The target is a JAB domain-containing protein from the TACK group.

Target sequence: MKVSMGRMLLEAMLGLAREQHPHEVVLLLRGRTKGDTVRVEDFLVPPLAVGGSGFAEFPLHMLPIDFSIVGTAHSHPSGVLRPSVGDLNHFYGRIMILLAHPYTLTKAAAFNARGERLPIEVRD

Starting nanobody, numbered sequentially along the chain: QVQLVETGGGLVQAGGSLRLSCAASGSTSSINFMGWFRQAPGKEREFVATIMLSSDFTYYADSVKGRFTISRDNGKNMVYLQMHSLKPEDTAIYYCAAGSLASIRSSEYWQYWGQGTQVTVSS

This is the structural model for those sequences.
Amino acid sequence: MKVSMGRMLLEAMLGLAREQHPHEVVLLLRGRTKGDTVRVEDFLVPPLAVGGSGFAEFPLHMLPIDFSIVGTAHSHPSGVLRPSVGDLNHFYGRIMILLAHPYTLTKAAAFNARGERLPIEVRD
Amino acid sequence: QVQLVETGGGLVQAGGSLRLSCAASGSTSSINFMGWFRQAPGKEREFVATIMLSSDFTYYADSVKGRFTISRDNGKNMVYLQMHSLKPEDTAIYYCAAGSLASIRSSEYWQYWGQGTQVTVSS
């Protein structure tokens, strides 16, 4: 399984995380799964409580029924580019993207539900 | 059902300032975000800024960062867009939008829209 997304989309996600640092941001990823590729095409900002963290605090009844949601992204202000046990326990969709301080292109990584790293193909 | 009404548009010289207001009414308990989009003639509607009503989360398009400030009144019924250092390329119809989720790349998922207010920046 691999992840595909546009450079401008990834840069927008990293920029949002940078603007919110040191607060954690959580995003819903929209896209399509075709074969072994998850194509991320957009993201949505869910409502989260101030001072909350991770997807576990997102009120699931607020999530629209939308089969285009392929996963989540969230930021790690610590700079750690690996999922925690808590991240994996709250895994949603097909992929999880981590965005780590200092939020450069090399500080983004995708993971499956088992915490295994997935390649990200960044399209120009 | 939510109704959004924009005010504050007009004609301004380049370098000038305007403040747009958006009043929300109706069943507002289900909305979590308000924001601004703009559409210039012949162009697609583009994201400008958003604010979460329950927190101080804000986000701006790169083209307006440092020049525009989105804010809200002490409830979730009023949102403002303070615009400074206006440029001719800021000329557009500005639309207020509201929804339970925010999309910062497209108008999709924004559930409610105002009628728009014209901003014209002359050189």

All structures and binding changes described here come from calculation, and none has been measured.

## Round 1: Positions 28, 101 and 104

What happens when the binder takes T28→I, L101→F and I104→V together? T28, in CDR1, has no stable target contact. In CDR3, L101 rests against target P46, F58 and P64, and I104 against target F43.

Predicted binding is stronger, and this design becomes the baseline. F101 covers target L28, P46, P47 and P64, V104 keeps F43, and I28 remains uninvolved. An aromatic ring plausibly suits this proline-rich surface, though no substitution is tested alone.

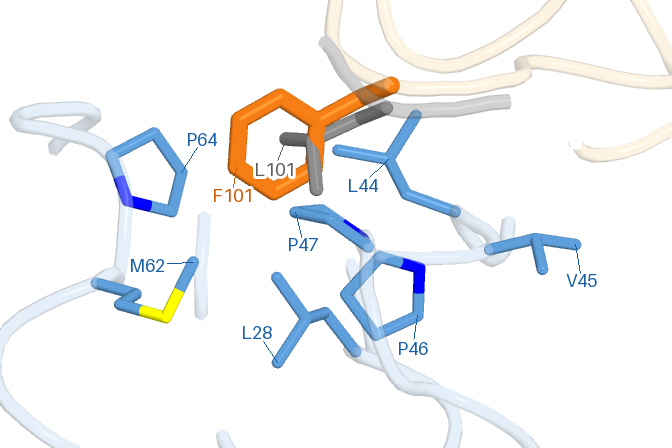
L101→F near target L28, P46, P47 and P64, with the old side chain gray, the new one orange and target residues blue. Dashes in these pictures mark polar contacts in a single prediction; the text follows the consensus of the predictions, so the two can differ.

## Round 2: Position 57

Binder F57, in CDR2, lies against target L16, Q20, V45 and V50. What does adding a hydroxyl through F57→Y do?

The design ranks worse, so F57 stays. Tyrosine keeps the other contacts but loses V45. Its hydroxyl may be costly to accommodate on this largely nonpolar surface.

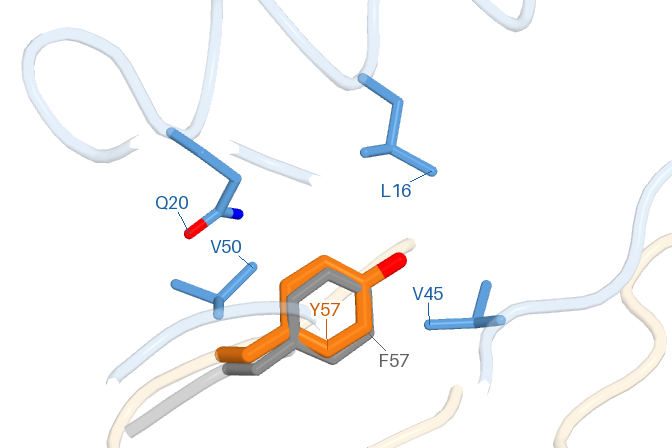
F57→Y beside target L16, Q20, V45 and V50.

## Round 3: Positions 105 and 109

In CDR3, R105 touches target L9 and forms a salt bridge with D42. Y109 lies on target L44, P64 and D66, hydrogen-bonding to D66. How do R105→G and Y109→D fare?

Predicted affinity decreases sharply, and the baseline stands. The calculation cannot place the binder reliably, so the new contacts are unknown. Removing a salt bridge and putting an acid near target D66 could both hurt.

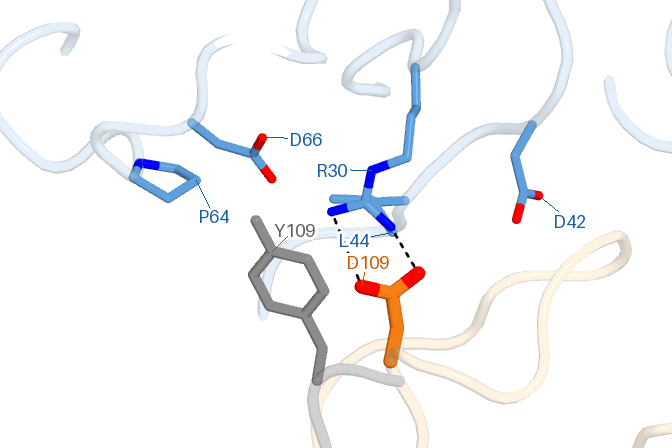
Y109→D with target R30, L44, P64 and D66.

## Round 4: Positions 100, 103 and 108

What about three larger CDR3 side chains, S100→F, S103→I and E108→Y? S100 only grazes target P47, S103 brushes target D42 and L44, and E108 forms a salt bridge with target R30.

The calculation strongly disfavors the set, and it is dropped. The binder shifts: F100 meets target P47, I103 skims F43, and Y108 hydrogen-bonds to the I65 backbone. These contacts may be poor compensation for the lost salt bridge and for binder F57 leaving target Q20 and V45.

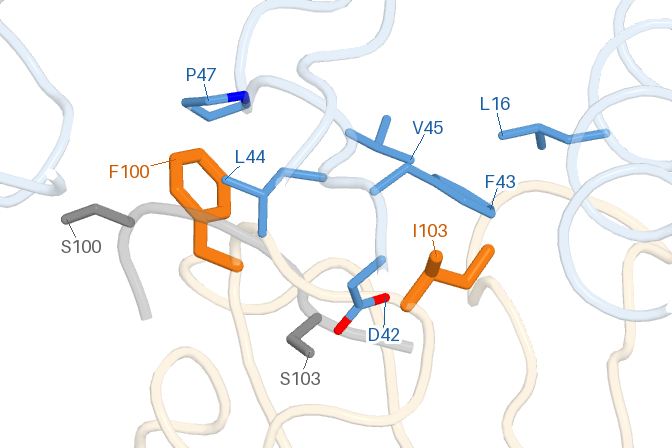
S103→I and S100→F near target D42, F43, L44 and P47.

## Round 5: Positions 56 and 102

Binder D56, in CDR2, has no lasting target contact, while A102, in CDR3, makes a backbone-to-backbone hydrogen bond with target V45. What follows from D56→R and A102→V?

Predicted affinity increases, and both substitutions enter the baseline. R56 forms a salt bridge and a backbone hydrogen bond with target E19. V102 keeps the backbone bond and adds packing against V45. Complementary charge and extra nonpolar contact could each contribute.

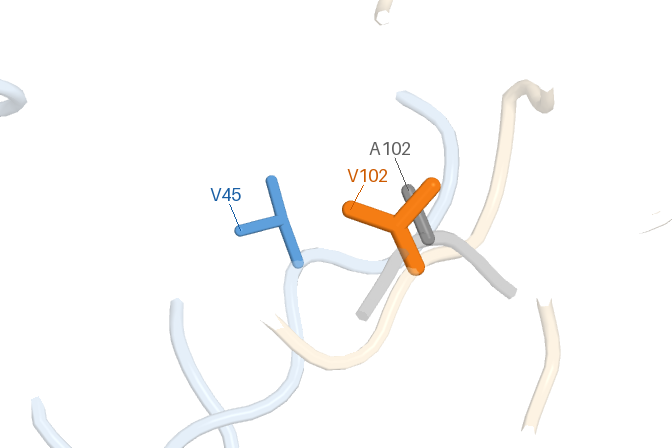
A102→V beside target V45.

## Round 6: Position 56

Binder R56 now engages target E19 through both side chain and backbone. How does R56→G compare?

It ranks far worse, and arginine is retained. Glycine makes no stable target contact, and binder V102 also loses its packing on target V45. The lost charge pair is a likely cause, although a more flexible loop could add to the cost.

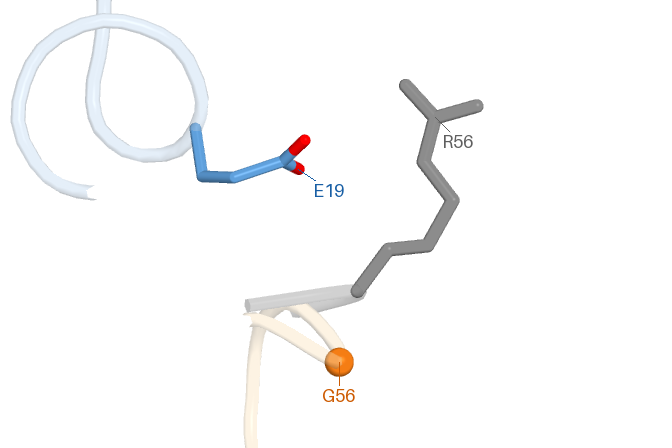
R56→G beside target E19.

## Round 7: Positions 56 and 57

What do R56→F and F57→Y do together? R56 pairs with target E19, and F57 now sits on A12 and L16 of the target helix.

Predicted binding is weaker, leaving the baseline unchanged. The binder moves, F56 finds no steady partner, and Y57 lies on target Q20 and V50. Losing both the charge pair and the earlier helix packing probably matters.

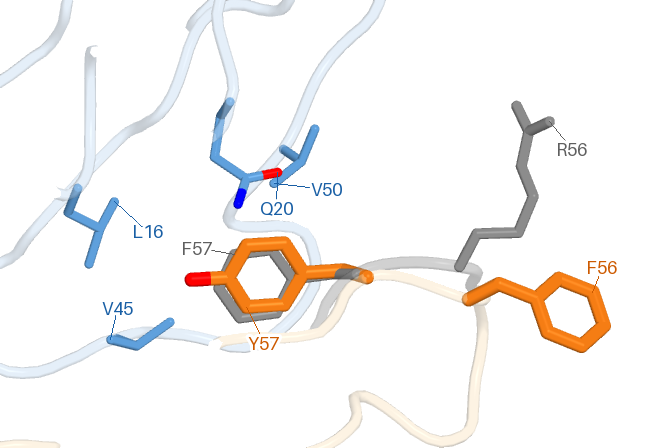
F57→Y and R56→F near target L16, Q20, V45 and V50, with the old binder overlaid on the new pose.

## Round 8: Positions 55, 101 and 105

Binder S55 touches target E19, and F101 spans target L44 through P47 and P64. R105 lies against target L9 and D42, with a backbone hydrogen bond to D42. Where do S55→G, F101→P and R105→H lead?

The design ranks much worse and is set aside. No reliable binding arrangement emerges, so any explanation is tentative. Proline removes the aromatic surface and constrains the backbone, while histidine lacks arginine's reach and dependable charge.

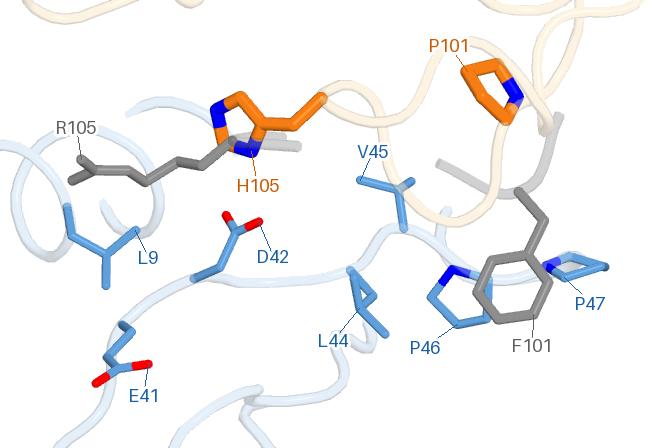
F101→P and R105→H near target L9, D42 and L44 through P47.

## Round 9: Positions 57, 104 and 105

How do F57→M, V104→F and R105→K compare with the baseline? F57 touches target A12 and L16, and R105 touches target L9 and D42. V104 packs against target F43 and hydrogen-bonds with it, backbone to backbone.

Predicted affinity decreases greatly, and none is kept. M57 contacts target L16 and Q20, while K105 keeps D42 and bonds to the E41 backbone but loses L9. F104 touches target F43 and V45 without the backbone bond, suggesting that its bulk disturbs the pairing, though the blame cannot be divided.

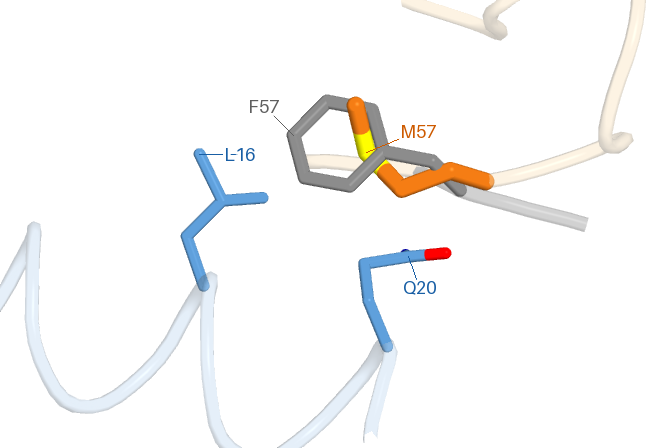
F57→M near target L16 and Q20, with the old binder overlaid on the new pose.

## Round 10: Position 57

With binder F57 seated on target A12 and L16, what does F57→Y alone do in this baseline?

The calculation disfavors it, so phenylalanine remains. Y57 hydrogen-bonds to the target A12 backbone and contacts G15, L16 and E19. However, packing on A12 disappears, as does binder S55's contact with E19. The new bond apparently does not repay those losses and the cost of taking a hydroxyl out of water.

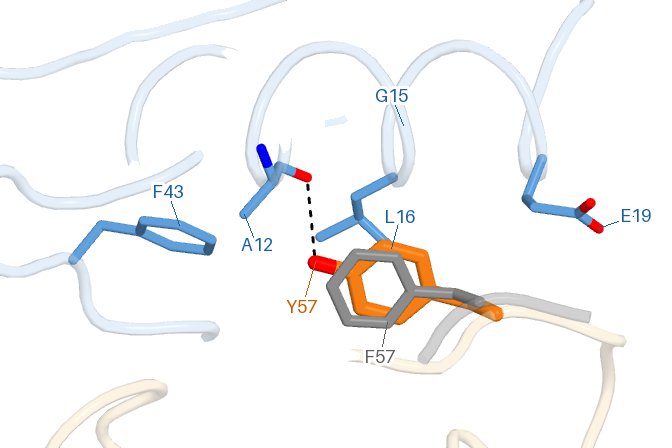
F57→Y among target A12, G15, L16, E19 and F43.

## Round 11: Position 57

How does F57→W fare at the same spot, where phenylalanine rests on target A12 and L16?

Predicted binding is stronger, and W57 joins the baseline. Tryptophan hydrogen-bonds to the target A12 backbone, as tyrosine does, but also keeps the A12 packing while covering G15, L16 and F43. Its broader ring probably lets it bond and pack at once. Elsewhere, binder S103 gains a hydrogen bond to target R30, and R56 loses its backbone bond to E19.

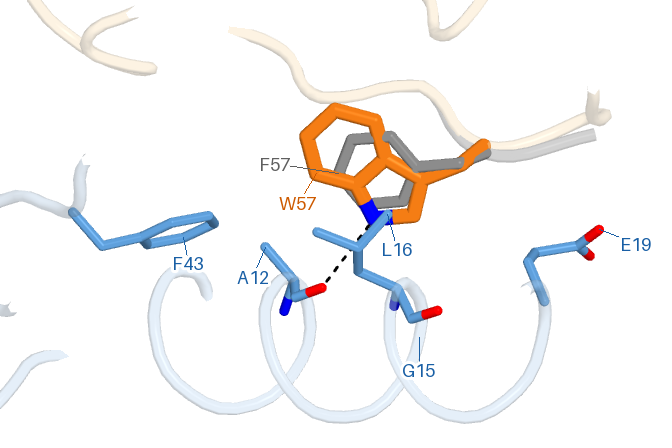
F57→W among target A12, G15, L16, E19 and F43.

## Round 12: Position 52

Binder M52, in CDR2, leans on target Q20. What does M52→K change?

Predicted affinity is about the same, and M52 stays. Lysine hydrogen-bonds to Q20 in place of packing against it, apparently an even trade.

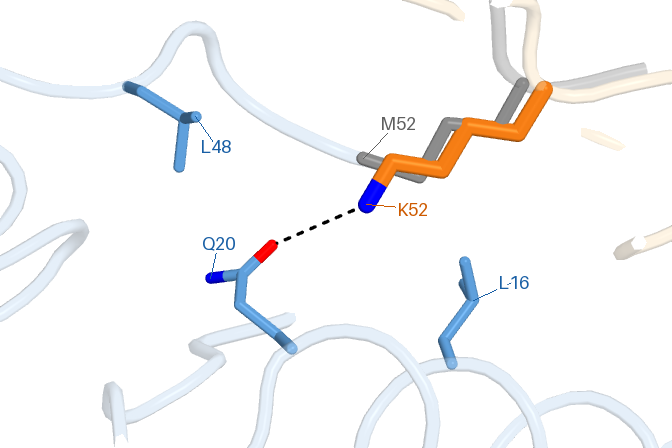
M52→K near target L16, Q20 and L48.

## Round 13: Position 54

Binder S54, also in CDR2, makes only glancing contact with target Q20. What is the effect of S54→G?

The ranking is essentially unchanged, so the baseline keeps serine. G54 has no stable contact, suggesting that this side chain contributes little. Binder M52 gains target L16 while W57 loses target F43, so that last contact may be dispensable.

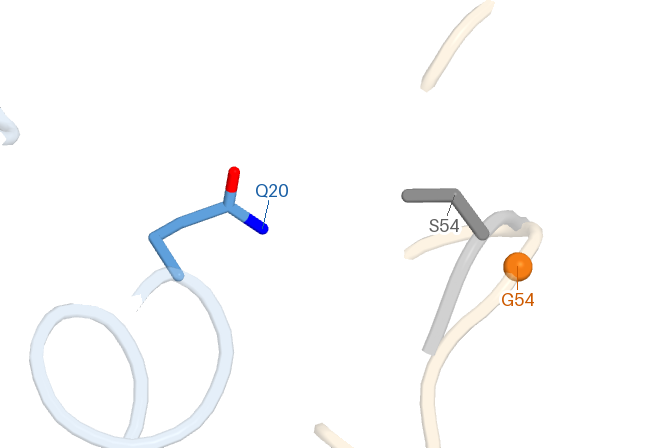
S54→G beside target Q20.

## Round 14: Positions 32, 101 and 102

What comes of N32→Y, F101→L and V102→G? N32, in CDR1, just brushes target P47. F101 covers target L44 through P47 and L63, and V102 both packs against and backbone-bonds to target V45.

Predicted binding is much weaker, and the baseline holds. Y32 packs against target P47, but L101 gives up L44 and V45, and G102 retains only the backbone bond. Thinner nonpolar coverage around V45 is a plausible cause.

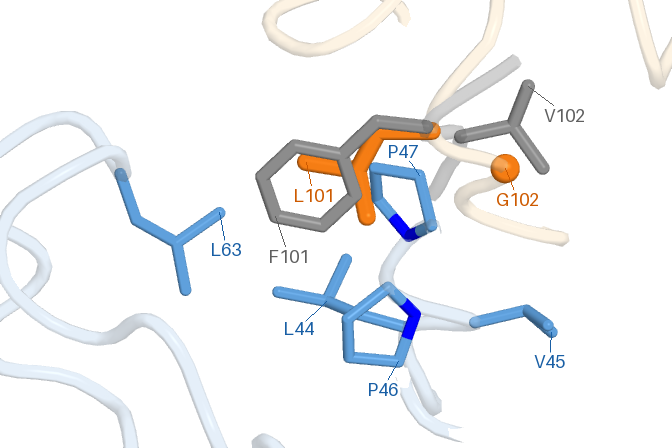
F101→L and V102→G along target L44 through P47 and L63.

## Round 15: Positions 102 and 104

What if V102→A and V104→I restore the starting residues? V102 packs on and backbone-bonds to target V45. V104 does likewise with target F43 and also makes a backbone hydrogen bond to D42.

The pair is strongly disfavored by the calculation, and both valines stay. The binder shifts, A102 loses its packing, and I104 loses its backbone bonds. W57 also leaves target A12 and G15, suggesting that the fit of CDR3 helps position CDR2.

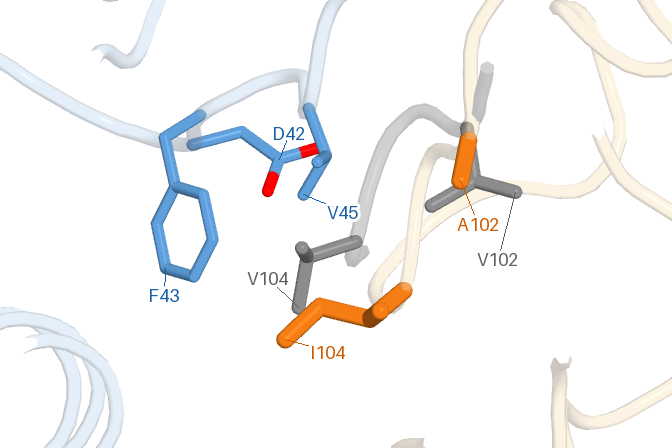
V102→A and V104→I beside target D42, F43 and V45.

## What the predictions favor

The best design comes from round 11 and carries T28→I, D56→R, F57→W, L101→F, A102→V and I104→V. It ranks far better than the start, and its modelled interface is confident.

Final sequence: QVQLVETGGGLVQAGGSLRLSCAASGSISSINFMGWFRQAPGKEREFVATIMLSSRWTYYADSVKGRFTISRDNGKNMVYLQMHSLKPEDTAIYYCAAGSFVSVRSSEYWQYWGQGTQVTVSS

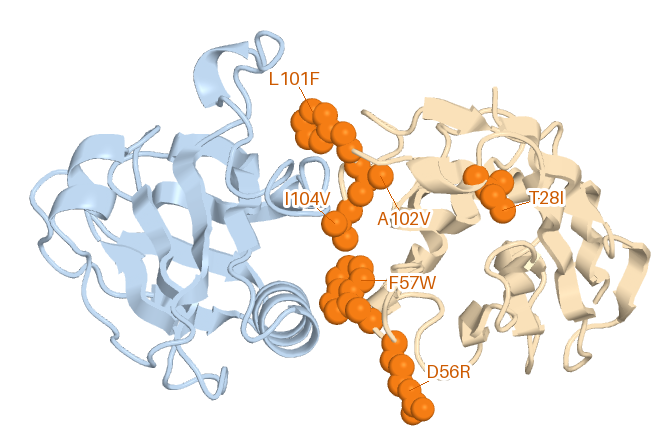
The whole final complex, with the target pale blue, the binder pale orange and side chains that differ from the start as orange spheres.

The predictions favor a CDR3 whose backbone pairs with target D42, F43 and V45. Compact valines at binder 102 and 104 suit that pairing, and phenylalanine at 101 covers the neighboring prolines. Polar contacts flank this core: binder R105 meets target D42, S103, S106 and E108 meet target R30, and Y109 bonds to target D66 while packing on L44 and P64. These CDR3 preferences rest on modelled contacts and grouped substitutions, so individual contributions remain uncertain.

In CDR2, the calculation favors tryptophan at 57 against the target helix at A12, G15 and L16, with binder Y59 alongside on target M8, L9 and A12. Arginine is preferred to glycine at 56, although its salt bridge to target E19 is not among the final modelled contacts. Positions 52 and 54 tolerate the substitutions tried.

The predictions argue against tyrosine at 57, glycine at 56, and combinations that strip away the CDR3 polar contacts, thin the packing around target V45 or disrupt the backbone pairing.